# Mutating a minibinder against a Neisseria YadA-like domain protein

The target is a YadA-like domain protein from Neisseria.

Target sequence: MAGVNNVVGVVSVGQGAAGSDASVETRQIQNVAAGVVSATSTDAINGSQLYHTNQAILNGVNGNLANLGARIGQVEDAANAGTAAAMAMAGLPQAYLPGKSMMAVGGSVYRGESGYAIGYSTISDGGNWIIKGTATGNSRGHYGATAAVGYQW

Starting binder sequence: SHHHLHKFVINRTVEITDKNGKKKTYNFAIVLIYEDDEDFSEEEKELIAELEELIVEALTALANGDYDAFEATALELAAVIAELLALLAARQ

A model of the two together, with the target as the first chain:
């Protein structure tokens, strides 16, 4: 840190005792040229330099917040589309008679996103085994599939 | 009342005679889940009827072993489903 090892005194520009806050009268230092901003500089920095630094930091932060907000919106849309796909899949009926099969088609809308599903199910001739498969998709281009086997008695 | 979700179900059993005169029985269902509680518009009703017709057409193609017709009908079915879902989503 520049200047840390070479402090030999202070310059006081106001009136009052150091560490007294009730009687200190202060002065501004005006017409200060922009100092060098570097790791080795011991220049004074004027108010316009601090203002520009603050604006650069705020612009960077605001830009990052806007990008994060856009990413949150995209995640919300994808989650709603995923929910729509799951709703369509969950709503599909299945075969319910021994030795029979069913084709089911489902569609759903949830919070402006859509989902669809197709299912095929079959029950064994004895009625004890159920086999079911589903495929899903949504308005965000995401896909899914399930397979299940059930036994009833 | 509920979570503003509505469910519409069509469940059909159809008998299809294939090109060889053999009868095959198929079950199909259409399920729509949506947030609006309004009755279907005339356009929505027409699309639902078209879905039923296309499913029977697809099952007929399958019963005949006509996989080219099945694929063509499946594409039409997908387009009708997409149109219906777009109308239901626009209700929001």
């Amino acid at each position: 840190m520049a200047g840390v090892n070479n402090v030999v005194g202070v310059v006081s520009v106001g009136q009052g005792a150091a560490g007294s806050d009730a009687s200190v009268e202060t002065r501004q230092i005006q017409n200060v040229a922009a100092g060098v901003v570097s790791a080795t500089s011991t220049d004074a920095i004027n108010g316009s330099q601090l203002y520009h630094t603050n604006q650069a930091i705020l612009n960077g932060v605001n830009g990052n917040l806007a990008n994060l907000g856009a990413r949150i919106g995209q995640v919300e849309d994808a989650a709603n589309a995923g929910t729509a796909a799951a709703m369509a899949m969950a709503g599909l009926p299945q075969a319910y008679l021994p030795g029979k099969s069913m084709m089911a088609v489902g569609g759903s809308v949830y919070r402006g996103e859509s989902g669809y599903a197709i299912g095929y199910s079959t029950i064994s001739d004895g009625g004890n085994w159920i086999i079911k498969g589903t495929a899903t998709g949504n308005s965000r281009g995401h896909y899914g599939a399930t397979a299940a086997v059930g036994y009833q008695w | 009342s509920h979570h503003h979700l509505h469910k519409f179900v069509i469940n059909r059993t159809v008998e299809i005679t294939d090109k060889n005169g053999k009868k095959k029985t198929y079950n199909f269902a259409i399920v729509l889940i949506y947030e609006d509680d309004e009755d279907f518009s005339e356009e929505e009703k027409e699309l639902i009827a078209e879905l039923e017709e296309l499913i029977v057409e697809a099952l007929t193609a399958l019963a005949n072993g006509d996989y080219d017709a099945f694929e063509a009908t499946a594409l039409e079915l997908a387009a009708v489903i997409a149109e219906l879902l777009a109308l239901l989503a626009a209700r929001q």

Every structure and binding outcome here comes from computation, and none has been measured.

## The binder's strands and neighboring helix positions

Design 1 combines the binder mutations p.Leu32Thr and p.Glu35Phe, and in terms of predicted binding it is a large step backward from the starting design. Originally, Leu32 in strand 2 rests against target Gly107, while Glu35 in the following loop contacts target Tyr110 and hydrogen-bonds to the backbone of target Arg111. The mutant cannot be placed reliably on the target, and either mutation could be responsible.

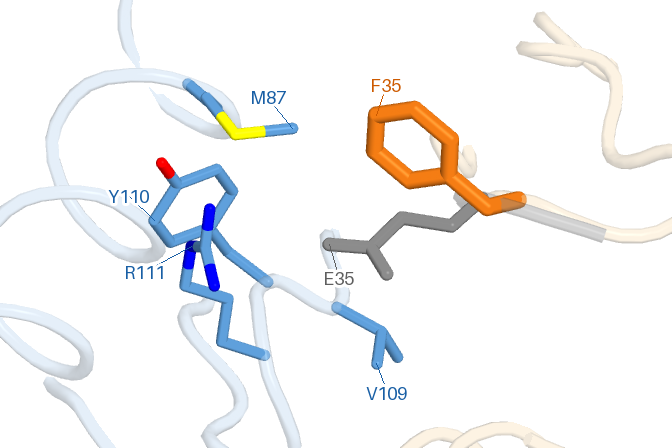
The p.Glu35Phe site, with the old side chain in gray, the new one in orange, and target Met87, Val109, Tyr110 and Arg111 in blue. The close-ups each come from a single predicted structure, whose polar contacts are dashed; the text counts only contacts that most of the models share.

Design 2 carries p.Ile30Leu and p.Leu59Pro, and relative to the start it is predicted to bind about the same. Either side chain at position 30 in strand 2 only grazes target Val105. In helix 1, proline gives up the faint contact of Leu59 with target Met103. Proline usually disturbs a helix, but the pair shows no net cost here. Neither mutation is kept.

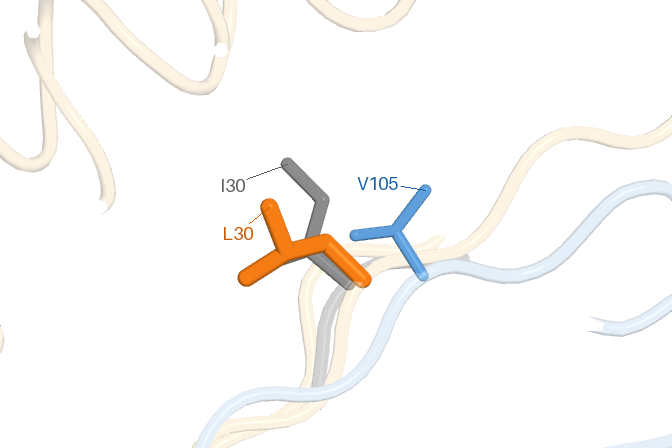
The p.Ile30Leu site beside target Val105.

With p.Glu35Leu, design 3 is expected to grip the target far worse than the start. No dependable complex emerges, this time from a single mutation. A leucine side chain cannot reproduce the glutamate's hydrogen bond to the backbone of target Arg111. Neither can the phenylalanine of design 1, which suggests that this polar link matters.

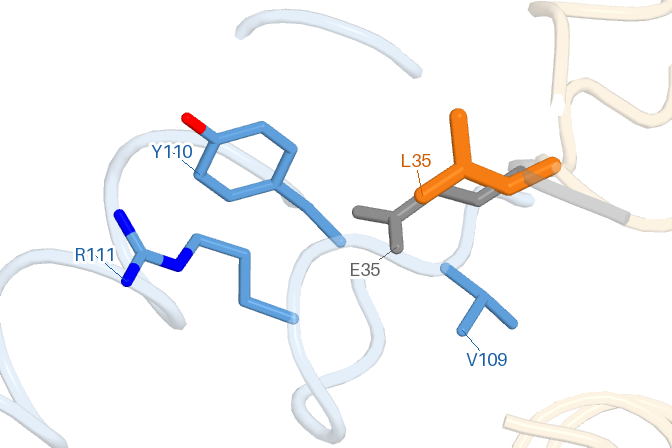
The p.Glu35Leu site with target Val109, Tyr110 and Arg111.

For design 4, with p.Ala29Leu and p.Leu88Phe, the takeaway is that predicted binding deteriorates sharply from the start. Binder Ala29 sits against target Pro93 and Ala104 while its backbone pairs with target Met103 and Val105. Leu88 in helix 2 merely brushes target Val109. The mutant has no trustworthy placement. Leucine may crowd the paired strands, but the two mutations are not tested separately.

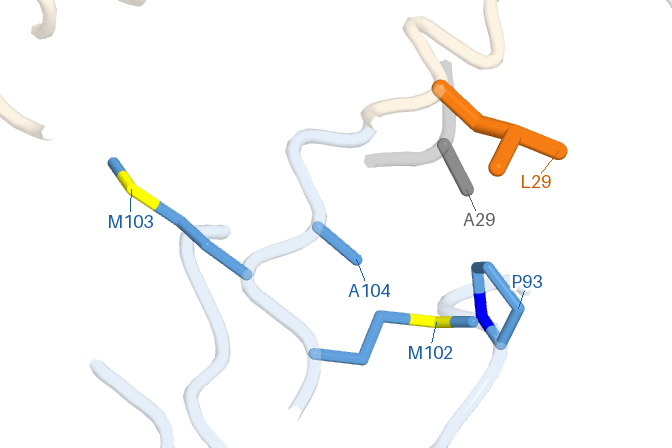
The p.Ala29Leu site with target Pro93, Met102, Met103 and Ala104.

Design 5 introduces p.Asn27Tyr and p.Ile81Glu; the modelled binder performs like the start. In strand 2, residue 27 keeps its backbone hydrogen bonding to target Met103 while its side chain shifts from target Met102 to Lys100. In helix 2, Ile81 lightly touches target Val105, and Glu81 skims that residue along with Gly106, Gly107 and Tyr116. Such loose contact may explain why a charge is tolerated. The start remains the best design so far.

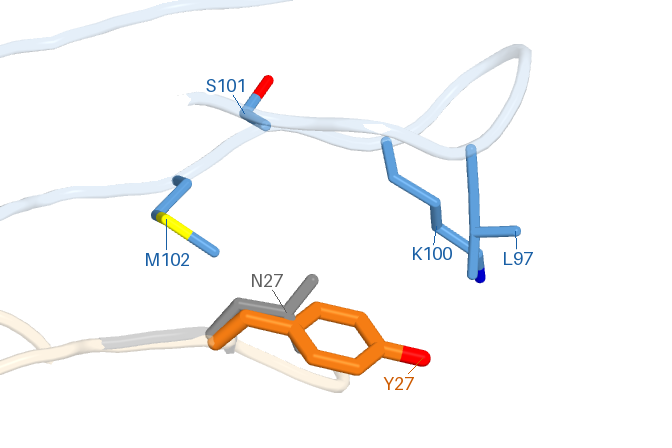
The p.Asn27Tyr site with target Leu97, Lys100, Ser101 and Met102.

Design 6 pairs p.Lys7Leu with p.Ile33Val, which greatly weakens the computed interaction compared with the start. Lys7 in strand 1 has only marginal contact with target Gly91. Ile33 in strand 2 lies against target Met87 and Ser108 and pairs with the backbone of Gly107 and Val109. Shortening it could loosen this end of the strand, but the mutant's position is uncertain and the lost lysine may also matter.

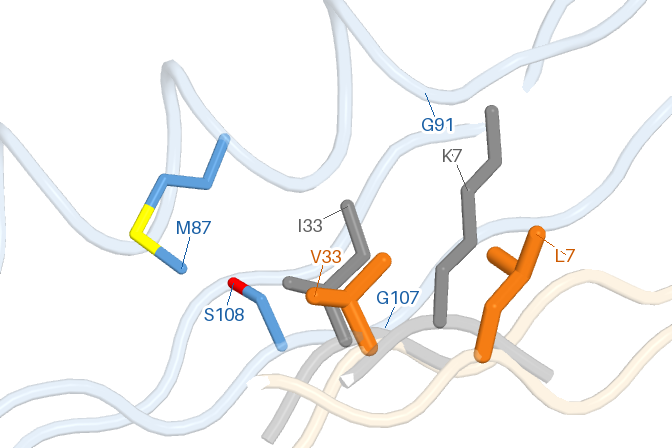
The p.Ile33Val and p.Lys7Leu sites with target Met87, Gly91, Gly107 and Ser108.

## Helices and strand 2 against the target's sheet

In terms of predicted binding, p.Ala58His in design 7 is an improvement over the start. Ala58 in helix 1 makes no consistent contact, whereas histidine reaches target Met103. Binder Phe28 and Ile55 also settle against that methionine, and binder Asn27 gains a backbone hydrogen bond to target Ser101, although contacts with target Ala104 and Gly91 are lost. The ring plausibly fills space that alanine leaves empty. This becomes the best design so far, and His58 is carried forward.

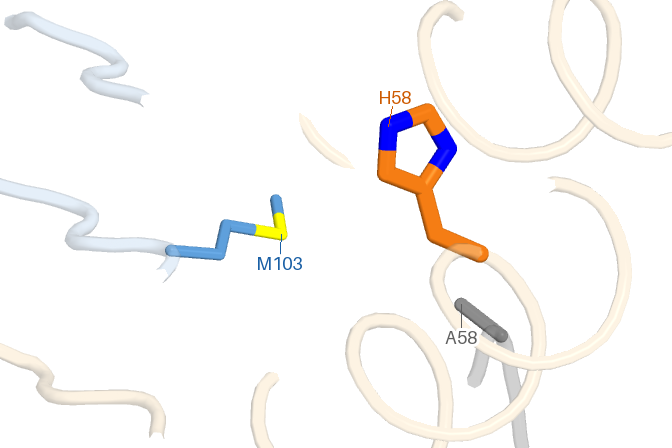
The p.Ala58His site beside target Met103.

Design 8 adds p.Ile30Met and p.Leu85Phe, and relative to design 7 it is predicted to bind far worse. Binder Ile30 only grazes target Val105, but Leu85 in helix 2 fits against target Gly107, Ser108 and Ser114. These small residues let the helix approach closely, perhaps too closely for a rigid ring. With no reliable complex and two mutations at once, that explanation remains tentative.

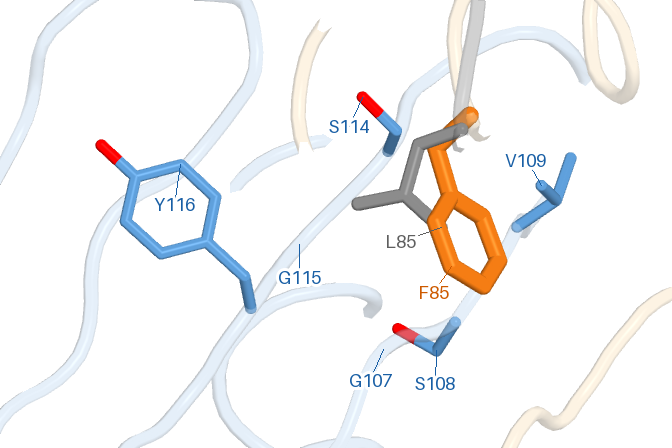
The p.Leu85Phe site with target Gly107, Ser108, Val109, Ser114, Gly115 and Tyr116.

With p.Ala29Thr, design 9 is expected to grip the target worse than design 7. Like alanine, threonine contacts target Pro93 and maintains backbone pairing with Met103 and Val105. However, binder Asn27 loses its links to target Ser101 and Met102, and binder Ile81 loses its packing against target Val105. Together with design 4, this suggests little room for anything larger than alanine.

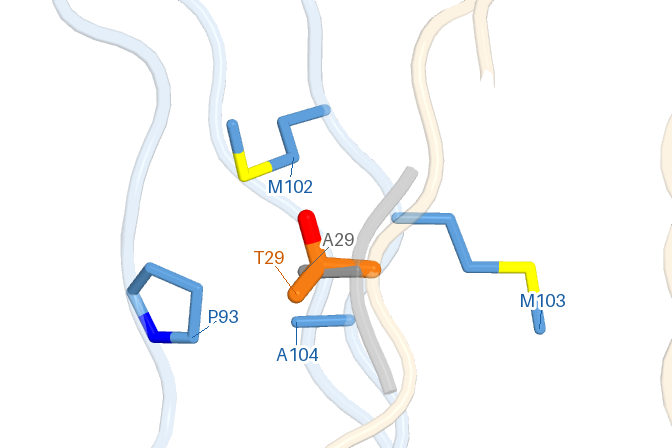
The p.Ala29Thr site with target Pro93, Met102, Met103 and Ala104.

The takeaway for p.Leu59Phe in design 10 is that predicted binding deteriorates severely from design 7. There, binder Leu59 lies firmly against target Met103, whereas the phenylalanine variant finds no convincing bound arrangement. Since the smaller proline is tolerated in design 2, albeit in a different background, excess bulk is a likelier cause than a strict need for leucine.

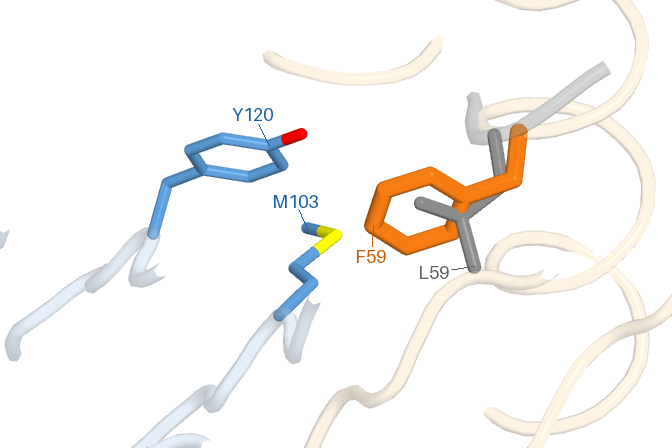
The p.Leu59Phe variant laid onto the earlier design's pose, with target Met103 and Tyr120.

Design 11 adds p.Asn27Tyr alone; the modelled binder performs like design 7. Tyrosine retains the contact with target Met102 and the backbone pairing with Met103, and it reaches Lys100, but the backbone bond to Ser101 disappears. Elsewhere, binder His58 gains a hydrogen bond to target Tyr120 while binder Ile81 loosens from target Val105. Gains and losses appear to cancel, and Asn27 stays.

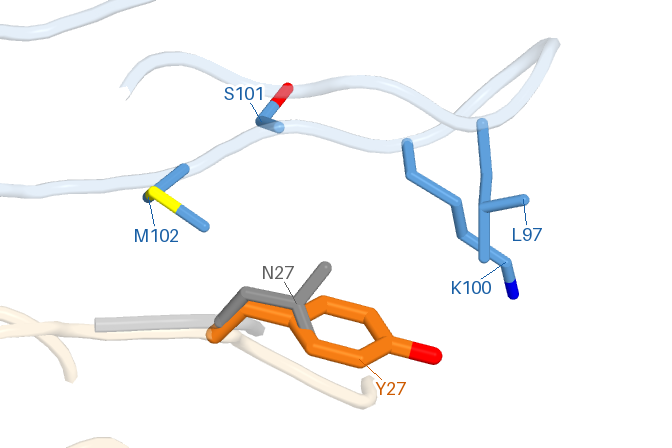
The p.Asn27Tyr site among target Leu97, Lys100, Ser101 and Met102.

Design 12 combines p.Leu32Ala and p.Leu62Ala, which weakens the computed interaction relative to design 7. Binder Leu32 covers target Gly107, which alanine scarcely reaches, and trimming Leu62 in helix 1 removes its contact with target Tyr120. Binder Asn27 and Ile55 lose contacts too. The leucines probably bridge gaps that a methyl group cannot, though their separate contributions are unknown.

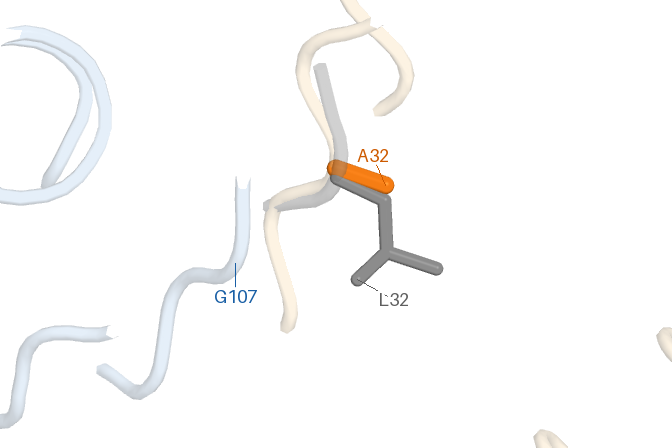
The p.Leu32Ala site beside target Gly107.

## The patch around target Val105, Tyr116 and Ile118

In terms of predicted binding, p.Ile81Leu in design 13 is neither a gain nor a loss relative to design 7. Both side chains reach from helix 2 to target Val105 and Tyr116, consistent with their similar size and hydrophobicity. The hydrogen bond from binder His58 to target Tyr120 appears again without a net benefit. Ile81 is retained.

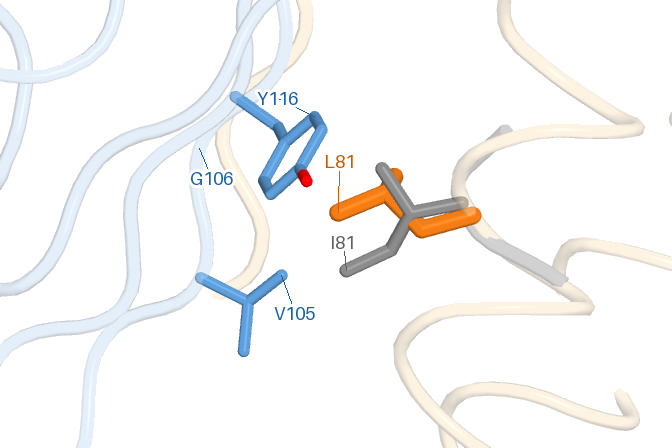
The p.Ile81Leu site with target Val105, Gly106 and Tyr116.

Relative to design 7, p.Ile55Met in design 14 is predicted to bind worse. Both residues reach from helix 1 to target Met103 and Val105, so the contacts do not explain the decline. One possibility is that flexible methionine costs more to hold in place than branched isoleucine.

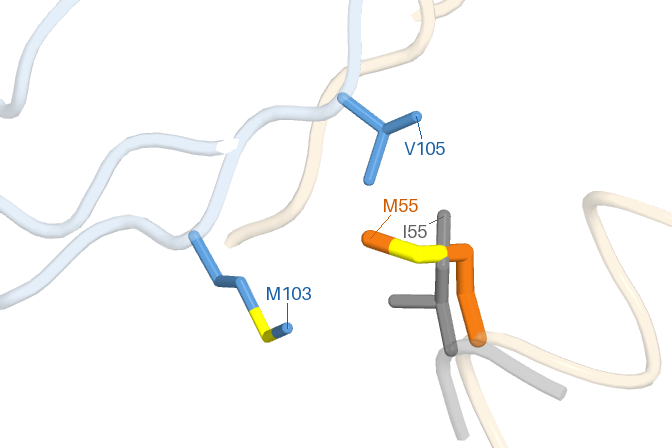
The p.Ile55Met site with target Met103 and Val105.

With p.Ala78Ile, design 15 is expected to grip the target better than design 7. Ala78 in helix 2 has no lasting contact, but isoleucine extends to target Tyr116, whose ring suits a nonpolar partner. Binder His58 also hydrogen-bonds to target Tyr120, while binder Asn27 and Ile81 lose links to target Ser101 and Val105, respectively. Those same shifts bring no gain in design 11, so the new packing is the likely cause. This is now the best design so far, carrying His58 and Ile78.

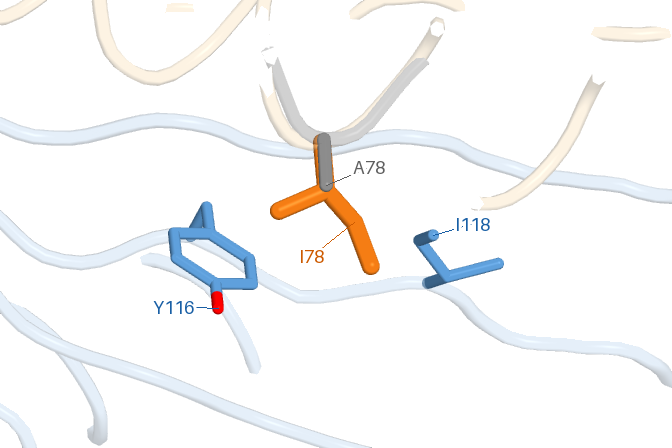
The p.Ala78Ile site with target Tyr116 and Ile118.

For p.Leu77Trp in design 16, the takeaway is that predicted binding deteriorates from design 15. Leu77 in helix 2 only brushes target Met103, whereas tryptophan presses against target Val105 and Ile118. The added contact does not account for a loss, although the large indole may strain the fit between helix and sheet.

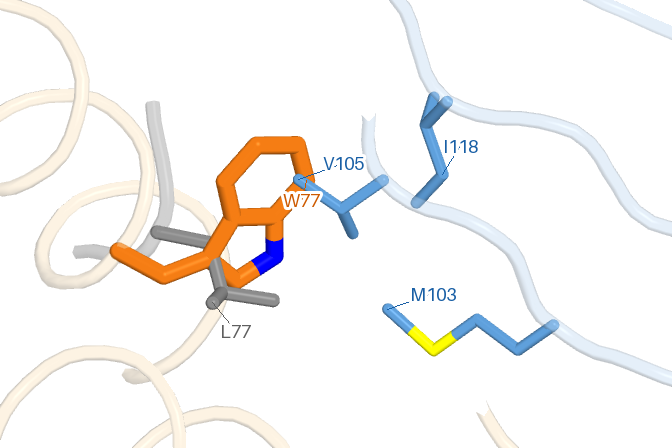
The p.Leu77Trp site with target Met103, Val105 and Ile118.

Design 17 introduces p.Leu85Lys; the modelled binder falls far short of design 15. Leucine nestles against target Gly107, Ser108 and Ser114, but the lysine variant has no well-defined position on the target. Burying a charge without a compensating partner is probably costly here. With design 8, this suggests a site sensitive to both polarity and shape.

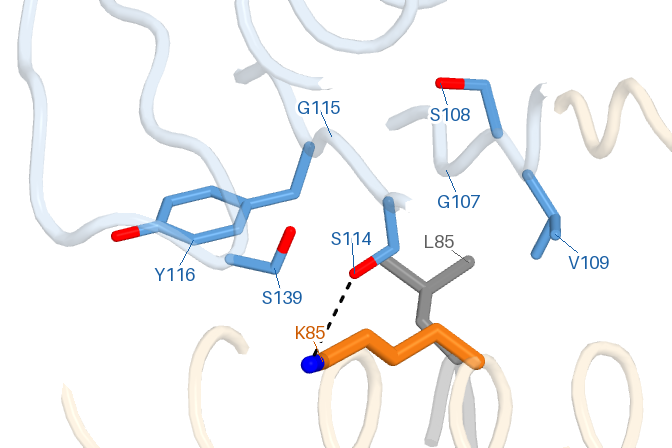
The p.Leu85Lys site with target Gly107, Ser108, Val109, Ser114, Gly115, Tyr116 and Ser139.

Design 18 joins p.Ala74Phe with p.Leu77Ile, which strengthens the computed interaction relative to design 15. In helix 2, Ala74 makes no stable contact, while Phe74 reaches target Ile118. Residue 77 trades a glancing touch on target Met103 for packing against Val105. Binder Ile81 also regains target Val105, though binder Ile33 loses target Met87. The pair seems to cover the hydrophobic patch more fully, but neither mutation can be credited alone. Both are kept.

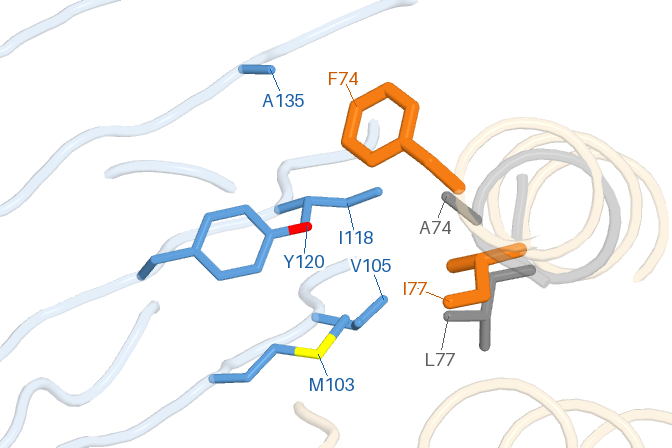
The p.Leu77Ile and p.Ala74Phe sites with target Met103, Val105, Ile118, Tyr120 and Ala135.

## The interface as a whole

Design 18 is the best overall and is predicted to bind far better than the start. It carries p.Ala58His, p.Ala74Phe, p.Leu77Ile and p.Ala78Ile.

Final binder sequence: SHHHLHKFVINRTVEITDKNGKKKTYNFAIVLIYEDDEDFSEEEKELIAELEELIVEHLTALANGDYDAFEATFLEIIAVIAELLALLAARQ

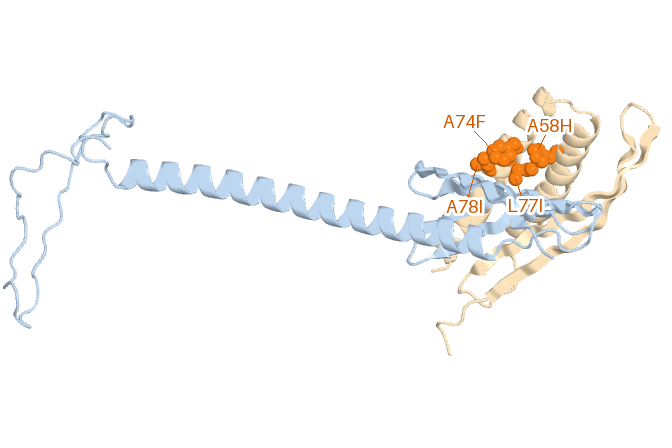
The whole final complex, with the target in pale blue, the binder in pale orange, and side chains that differ from the start as orange spheres.

The predictions favor a binder that extends the target's sheet. Binder Asn27, Ala29, Val31 and Ile33 form backbone hydrogen bonds along target Met103, Val105, Gly107 and Val109. Among the variants tried, binder position 29 does best with a small alanine, position 27 accepts asparagine or tyrosine, and position 35 in the adjoining loop favors a hydrogen-bonding glutamate.

They also favor helices that cover the sheet's hydrophobic face. From helix 1, Ile55, His58 and Leu59 gather around target Met103, and His58 joins binder Phe70 against target Tyr120. From helix 2, the nonpolar Phe74, Ile77, Ile78 and Ile81 cover target Val105, Tyr116 and Ile118, while Leu85 fits over the small residues around target Gly107. Every improved design replaces a helix alanine that lacks steady contact with a side chain long enough to reach this face.

Added bulk is not favored everywhere, however. The predictions argue against threonine at binder position 29, leucine at 35, methionine at 55, phenylalanine at 59, tryptophan at 77 and lysine at 85. Shortening binder Leu32, Ile33 or Leu62 also looks risky, although that evidence comes only from paired mutations.